The binder covered a target surface where helices bearing leucine, methionine and valine met loops containing tryptophan, with lysines and arginines scattered among them. The target was a histidine phosphatase family protein from Alphaproteobacteria.

Target sequence: MTKIGLIRHGKTEWNITGLVQGSTDIPLSDYGINEVSDWSLPSDFVNFNWLASPLKRAYQTAHILAGFKPRLDPRAVEMAWGDWEGRSLTDLRSELGDLMVAWEAKGLDFRGPNGESPREVQNRMKPLLKEIAEEEIPTIIVTHKGFIRALYALSVGWDMVEKPDEKLNDGCIHLFELNDTGDPSIVNLNINLKVEK

Starting minibinder, 86 residues: MKEVESYFAEFLGLSIYLEYDKENGVYELTFEEDGDEEKIEETVVDKDYEKAKEKLKEEVKKDFKNDKDYEFFVKVLNYLKKKKIQ

Predicted starting complex, target first:
Amino acid sequence: MTKIGLIRHGKTEWNITGLVQGSTDIPLSDYGINEVSDWSLPSDFVNFNWLASPLKRAYQTAHILAGFKPRLDPRAVEMAWGDWEGRSLTDLRSELGDLMVAWEAKGLDFRGPNGESPREVQNRMKPLLKEIAEEEIPTIIVTHKGFIRALYALSVGWDMVEKPDEKLNDGCIHLFELNDTGDPSIVNLNINLKVEK
Amino acid sequence: MKEVESYFAEFLGLSIYLEYDKENGVYELTFEEDGDEEKIEETVVDKDYEKAKEKLKEEVKKDFKNDKDYEFFVKVLNYLKKKKIQ
Repeated sequence: MTKIGLIRHGKTEWNITGLVQGSTDIPLSDYGINEVSDWSLPSDFVNFNWLASPLKRAYQTAHILAGFKPRLDPRAVEMAWGDWEGRSLTDLRSELGDLMVAWEAKGLDFRGPNGESPREVQNRMKPLLKEIAEEEIPTIIVTHKGFIRALYALSVGWDMVEKPDEKLNDGCIHLFELNDTGDPSIVNLNINLKVEK
Repeated sequence: MKEVESYFAEFLGLSIYLEYDKENGVYELTFEEDGDEEKIEETVVDKDYEKAKEKLKEEVKKDFKNDKDYEFFVKVLNYLKKKKIQ
């Protein structure tokens, strides 16, 4: 079994202002850089390889935490939100209305216009997980909320309609393990990076 | 006695959870919102589900910067579907 640790990137200006990001390449804000600079990995992760999404917010986070440039893999990018990218959450919420029923009915298959569904994220994730499992080297993946939620759903068979059993908090590393074919299972979620002394 | 009634709705960074606590005979209703610098969370309890909903509306009203986001919260709260978890 090969261990993988998942970390969500630090905050961007679009996180702060409530804009949908997806595949749009927004870098860390100054606040996000400072926050990530205060994160600390437990010593259990000292020998892990580092991989990051090529989106700036993710590889900047990885670079800060690792102290060197990570390997980049485009299969670790955020779920694309298509036409909703750059739109404010407030405006999209006011327009969603009748779409809530359709969204719930699709679950893993819901997508924003011209975007990706969580299942499509899982489909590009699986060959990446298989390659990591074949390498047999424990790996930290610095990525995005949509990717991490899709991995969690894959691990536990969550349809993204029912209440999930676990919440995946920011500022944490989430530890999974891969079998020989790259199928993920949970080891330990919500390992806090914000350890204060 | 072991049955847990649990309800959930999540849309565009807004989540509402409802659980029935059989030990205390109360509905626990929780609001969460992501997407800002801080996670906003409010929890209310009441023996009466409709009273719990009204308490939550009162508690979260101050958390919203504008009426559009509050109206969306009310829509999600009213969308909350009853589920049984065994």

All structures and effects on binding described here were predicted by a model, and none was measured at the bench. Each mutant was built from and compared with the reference, the best design up to that point.

Phe11Gly, in a binder loop, ranked worse than the start. The ring had rested against target Leu96, Met100 and Trp103, whereas glycine only grazed target Glu104, and the binder shifted. Uncovering that hydrophobic patch probably accounted for the loss.

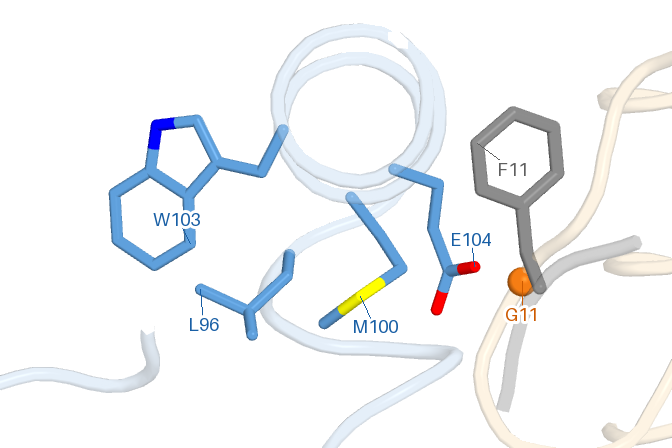
Phe11Gly beside target Leu96, Met100, Trp103 and Glu104, with the old side chain gray, the new residue orange and target residues blue. In every panel, a dashed line is a polar contact in that particular model; some don't hold up in repeat predictions, and the text doesn't count them.

Asn66Thr, in another loop, gave a poorer predicted binder. Both side chains merely brushed target Thr90, so the local contacts offered no explanation, although binder Leu12 lost its packing against target Leu96.

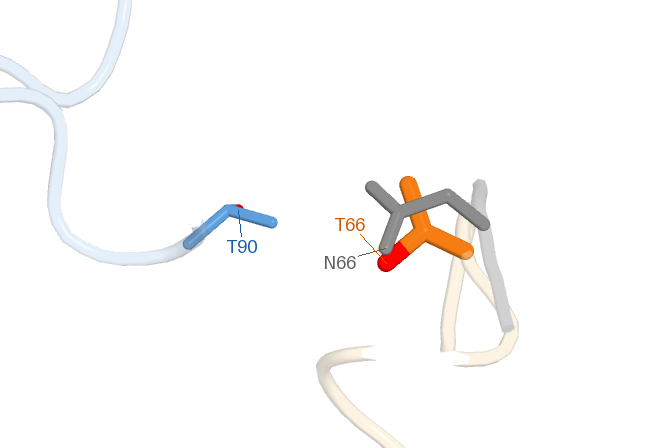
Asn66Thr beside target Thr90.

Phe8Tyr, Glu33Asp and Gly35Phe together ranked better and were carried forward. On strand 1, Tyr8 still lay against target Glu162, Lys163 and Pro164, and on strand 3, Asp33 kept the salt bridge to target Arg93. Loop residue Phe35 added hydrophobic packing with target Val20 and Leu89, a plausible source of the gain, though no mutation was tested alone.

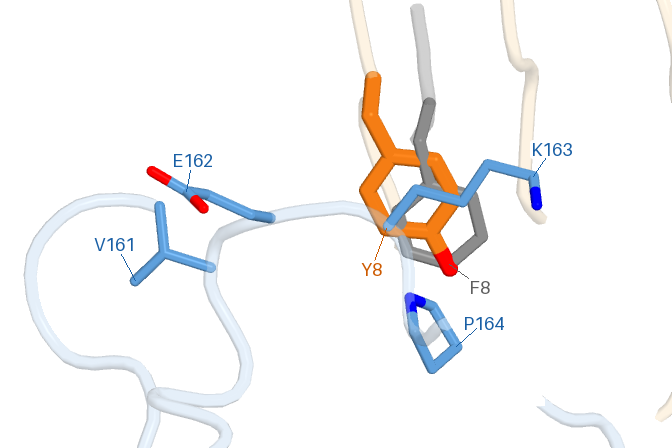
Phe8Tyr beside target Val161, Glu162, Lys163 and Pro164.

Tyr17Thr, Glu37Ser and Ile85Lys ranked level with the reference and were not kept. Thr17, on strand 2, largely withdrew from target Lys163. Ser37, on strand 4, gave up a salt bridge to target Lys11 but also removed a like charge near target Glu35, perhaps an even trade. The binder shifted, and its position 85 stayed off the interface.

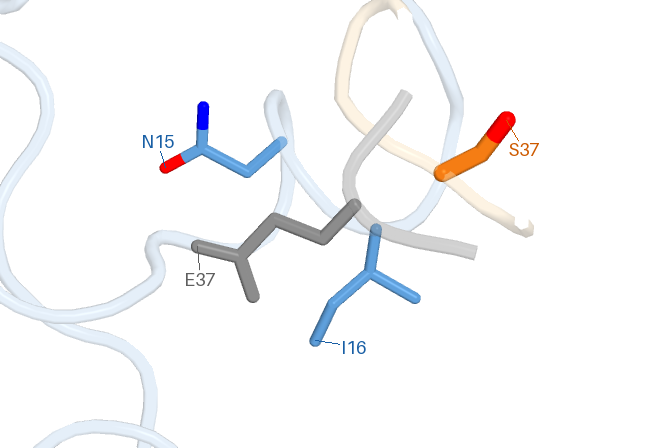
Glu37Ser near target Asn15 and Ile16, with the old binder laid onto the new pose.

Phe11Ala, Phe35Asn and Glu37Ile were jointly predicted to be harmful. Position 11 lost its hold on target Met100, Trp103 and Glu104, and position 35 left target Val20 and Leu89. Ile37 exchanged the bridge to target Lys11 for packing on target Ile16, apparently too little to replace the aromatic rings.

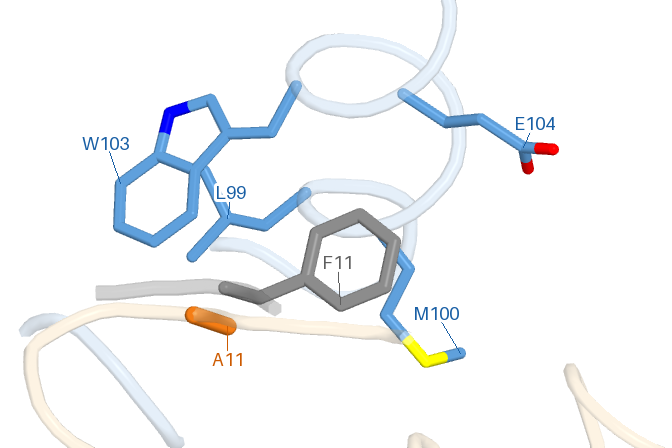
Phe11Ala beside target Met100, Trp103 and Glu104.

Phe11Gly, tried alone on the current reference, again ranked worse. Its packing with target Met100, Trp103 and Glu104 disappeared, and binder Lys75 and Tyr79 also lost contacts there. In this arrangement the ring seemed to help seat helix 2 of the binder as well.

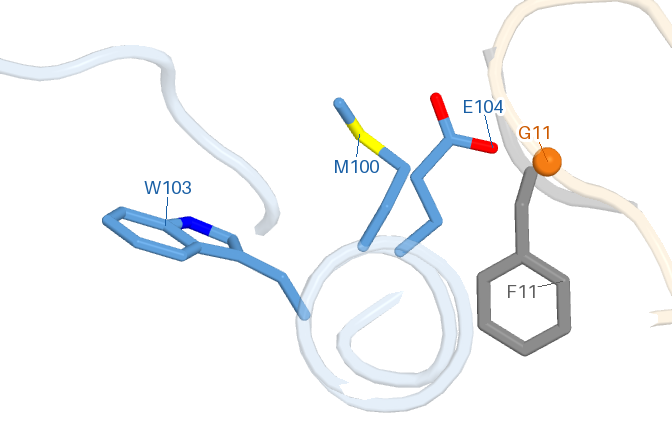
Phe11Gly beside target Met100, Trp103 and Glu104.

Glu3Leu, on strand 1, was predicted to be harmless, and the reference stood. Neither residue made lasting contact with the target. Elsewhere, binder Tyr7, Tyr8 and Ala9 gained contacts while Phe11 and Leu12 lost some, so different interfaces could rank alike.

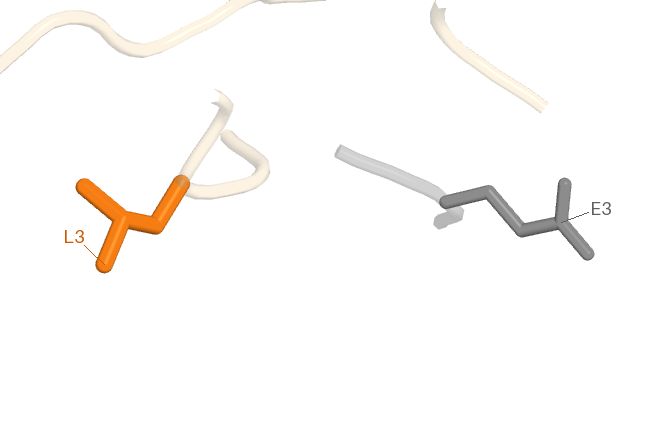
Glu3Leu, with the old binder laid onto the new pose and no target residue close enough to draw.

The mutant with Tyr8His, Gly13Asp and Leu14Asp was less likely to bind, by the model. His8 hydrogen-bonded to target Arg149, and Asp13, on strand 2, formed a salt bridge with it, while Asp14 hardly reached the target. However, the binder moved, separating its Phe11 from target Met100 and Trp103. The polar gains may not have repaid the lost hydrophobic packing.

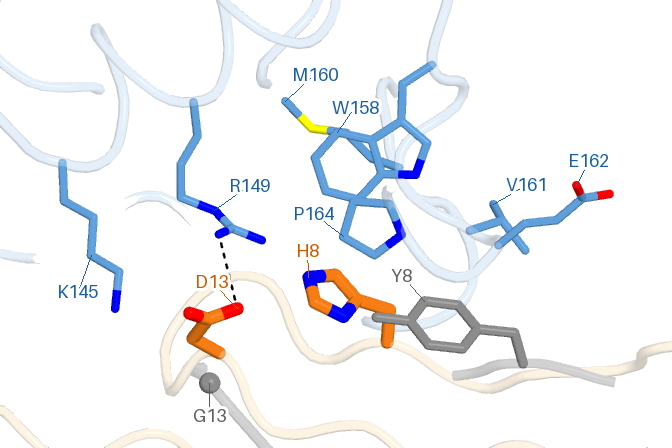
Tyr8His and Gly13Asp near target Arg149, Trp158 and Pro164, with the old binder laid onto the new pose.

Tyr17Glu, Glu37Gln and Asp69Ser left the ranking about unchanged and were set aside. Glu17 gained a salt bridge to target Lys163, while Gln37 lost the one to target Lys11, and Ser69, on helix 2, lost the hydrogen bond to target Thr90. These effects may have roughly cancelled.

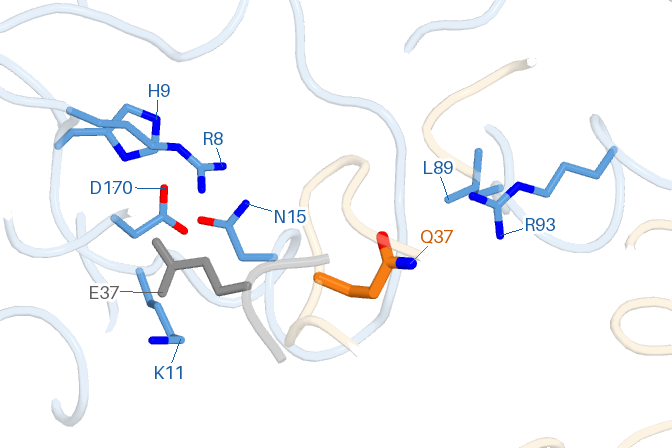
Glu37Gln near target Lys11, Asn15, Leu89 and Arg93.

Phe11Gly, Leu12Ser and Tyr17Ala produced a better predicted binder, which became the reference. Leu12 had nestled among target Trp81, Leu89, Leu92, Leu96 and Trp103; Ser12 instead hydrogen-bonded to target Arg93. Gly11 made only glancing contacts, and Ala17 let go of target Lys163.

The binder settled into a different pose, with its Tyr7 against target Val101 and Ala105 and its Tyr8 reaching target Arg149 and Trp158. Since Phe11Gly alone had ranked worse, context mattered. Shrinking these side chains together may have allowed strand 1 to lie closer to the target.

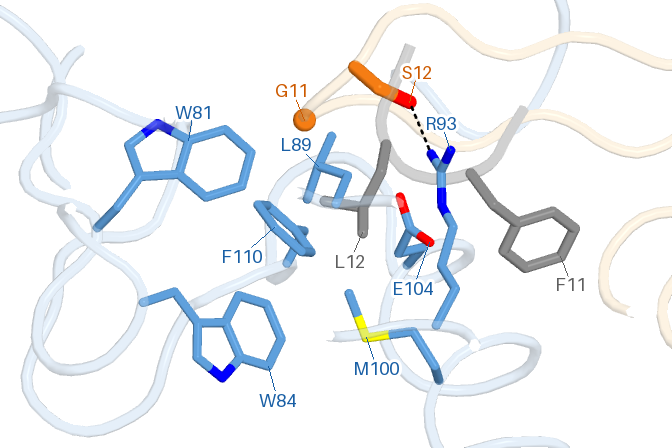
Leu12Ser and Phe11Gly among target Trp81, Leu89, Arg93, Met100 and Phe110.

Tyr8Asn, Phe35Tyr and Phe72Met ranked far worse. Tyr8 had lain against target Trp158 and Met160 through Pro164, Phe35 against target Gly18, Val20 and Leu89, and Phe72, on helix 2, against target Arg93, Met100 and Val101. The model could not place this mutant reliably. Disturbing several aromatic anchors at once was a likely cause, but their shares could not be separated.

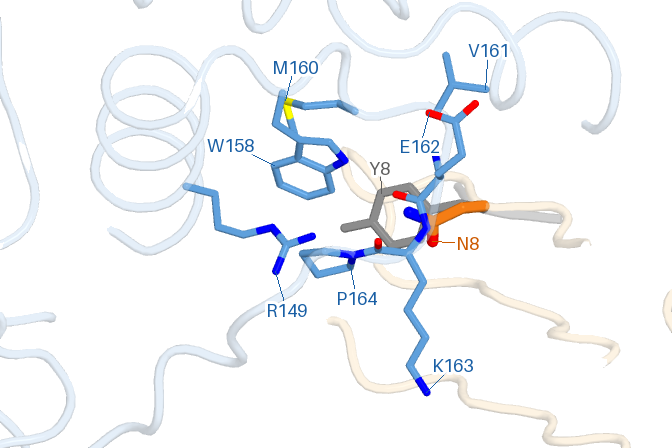
Tyr8Asn with target Arg149, Trp158 and Met160 through Pro164.

Glu10Ala, in the loop after strand 1, was predicted to be helpful and was kept. Alanine surrendered a salt bridge to target Arg149 but preserved the backbone hydrogen bond to target Glu104 and packing on target Gly107 and Met160. The arginine now met binder Tyr8 more closely and hydrogen-bonded to the backbone of binder Gly11, while Tyr8 gained a backbone hydrogen bond with target Val161. A snugger fit was apparently worth more than the charge pair.

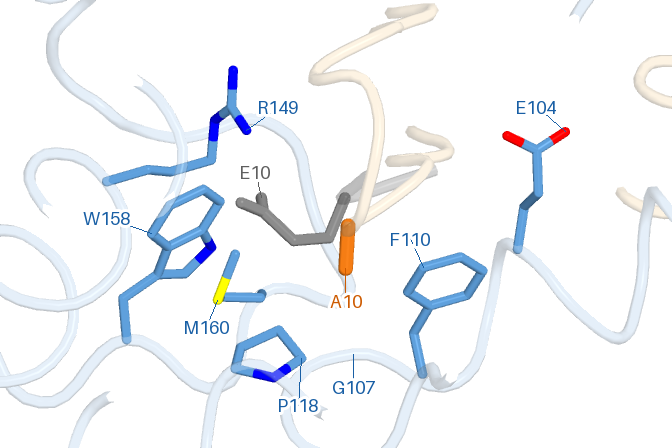
Glu10Ala among target Glu104, Gly107, Arg149 and Met160.

Glu37Asp, Asn66Ser and Phe72Pro gave a much poorer predicted binder. Asp37 still paired with target Lys11, and Ser66 lost only a faint contact. Pro72 remained against target Arg93 but no longer covered target Met100 and Val101. Proline also lacks the backbone NH that a helix uses, making it the leading suspect, though an unproven one.

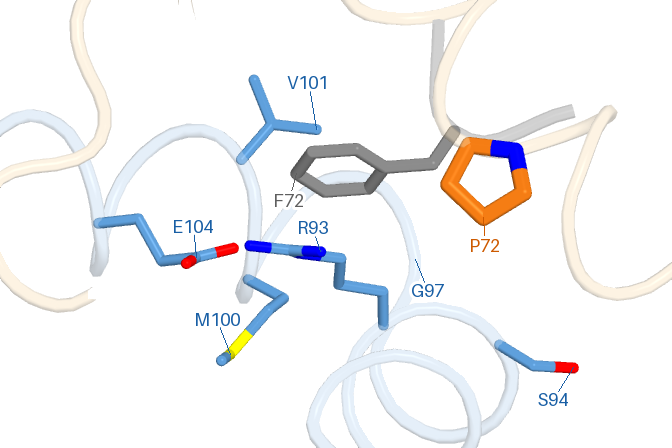
Phe72Pro beside target Arg93, Met100 and Val101.

Ser12Asn, Gly13Asp and Ala17Leu ranked worse. Asn12 traded the hydrogen bond to target Arg93 for packing on target Leu89, and Leu17 found no steady partner. Asp13 formed salt bridges with target Lys145 and Arg149, yet the backbone hydrogen bonds from binder Tyr8 to target Val161 and binder Gly11 to target Arg149 vanished. Larger residues may have crowded the loop.

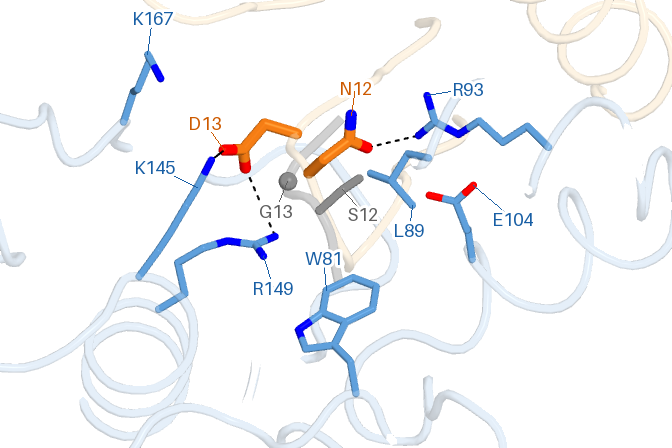
Ser12Asn and Gly13Asp near target Leu89, Arg93, Lys145 and Arg149.

Asn66Asp was predicted to be neutral and was not adopted. Like asparagine, the similarly shaped aspartate only skimmed target Thr90, and its charge found no partner on the target.

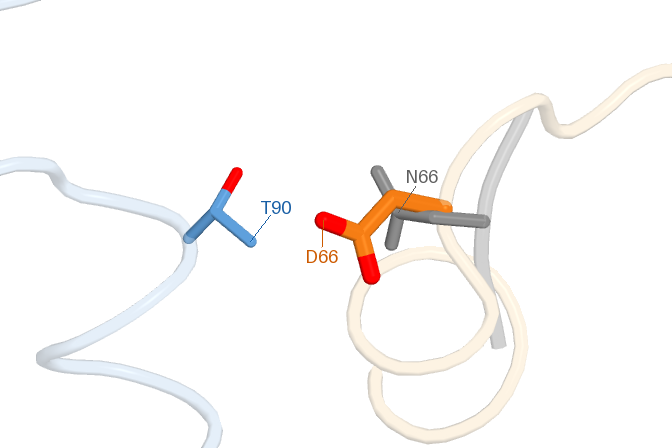
Asn66Asp beside target Thr90.

Ala9Leu, Asp33Ser and Glu37Asp made binding less likely, by the model. Ser33 lost the salt bridge to target Arg93, while Asp37 kept its bridge to target Lys11. On strand 1, Leu9 extended from target Glu104 onto Ala105, and binder Tyr7 lost its contacts with target Val101 and Ala105. Displacement of the tyrosine and the missing charge could both have contributed.

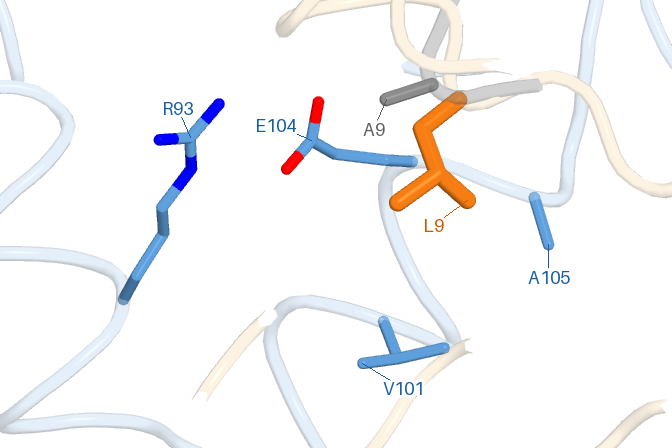
Ala9Leu near target Val101, Glu104 and Ala105.

Tyr7Gln, Leu14Met and Lys75Leu ranked far worse. Tyr7 had covered target Val101 and Ala105 and hydrogen-bonded to that valine's backbone. Lys75, on helix 2, had paired with target Asp98, whereas Leu14 had scarcely touched the target. No dependable pose emerged, so losing the ring and the charge was only a plausible explanation.

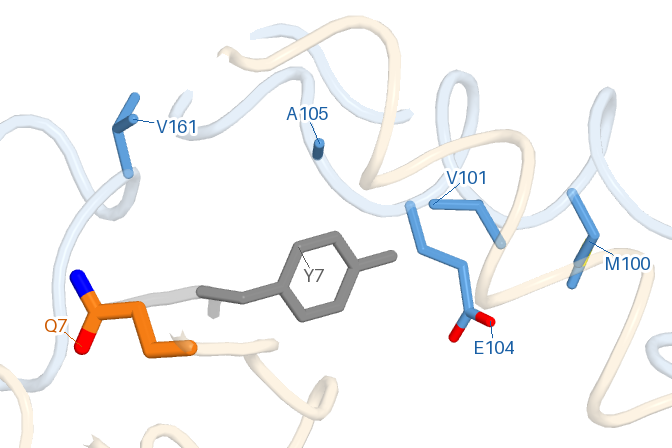
Tyr7Gln near target Val101 and Ala105, with the mutant laid onto the earlier design's pose.

The best design overall was the reference established by Glu10Ala, which also carried Phe8Tyr, Phe11Gly, Leu12Ser, Tyr17Ala, Glu33Asp and Gly35Phe. It ranked far better than the start, and its interface was predicted with confidence.

Final sequence: MKEVESYYAAGSGLSIALEYDKENGVYELTFEDDFDEEKIEETVVDKDYEKAKEKLKEEVKKDFKNDKDYEFFVKVLNYLKKKKIQ

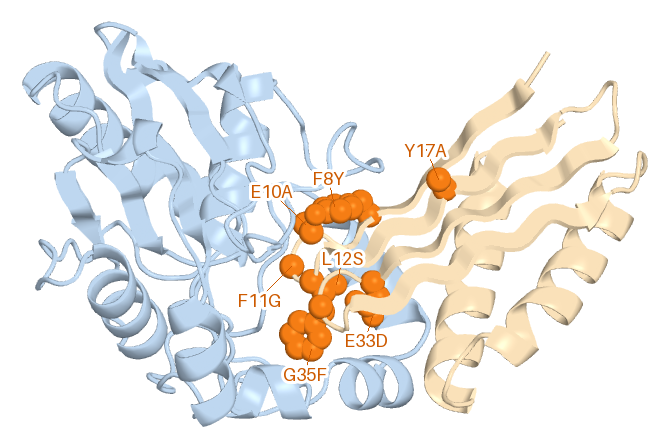
The final complex, with the target pale blue, the binder pale orange and side chains that differ from the start as orange spheres.

Against this target, the predictions favored aromatic anchors spread across the binder: Tyr7 on target Val101 and Ala105, Tyr8 by target Arg149 and Trp158, Phe35 on target Val20 and Leu89, and Phe72 on target Met100 and Val101. Complementary charges accompanied them, with acids at binder positions 32, 33, 34 and 37 facing target Lys167, Arg93, Lys145 and Lys11, and binder Lys68 and Lys75 facing target Asp91 and Asp98.

In the final pose, the predictions favored small residues at binder positions 9 through 13, where the backbone could hydrogen-bond to target Glu104 and Arg149. They disfavored removing binder Phe11 on its own and placing threonine at position 66. They also disfavored combinations that stripped the ring from position 7, 8 or 35, put proline in helix 2, or introduced aspartate at position 13, even when that added a salt bridge.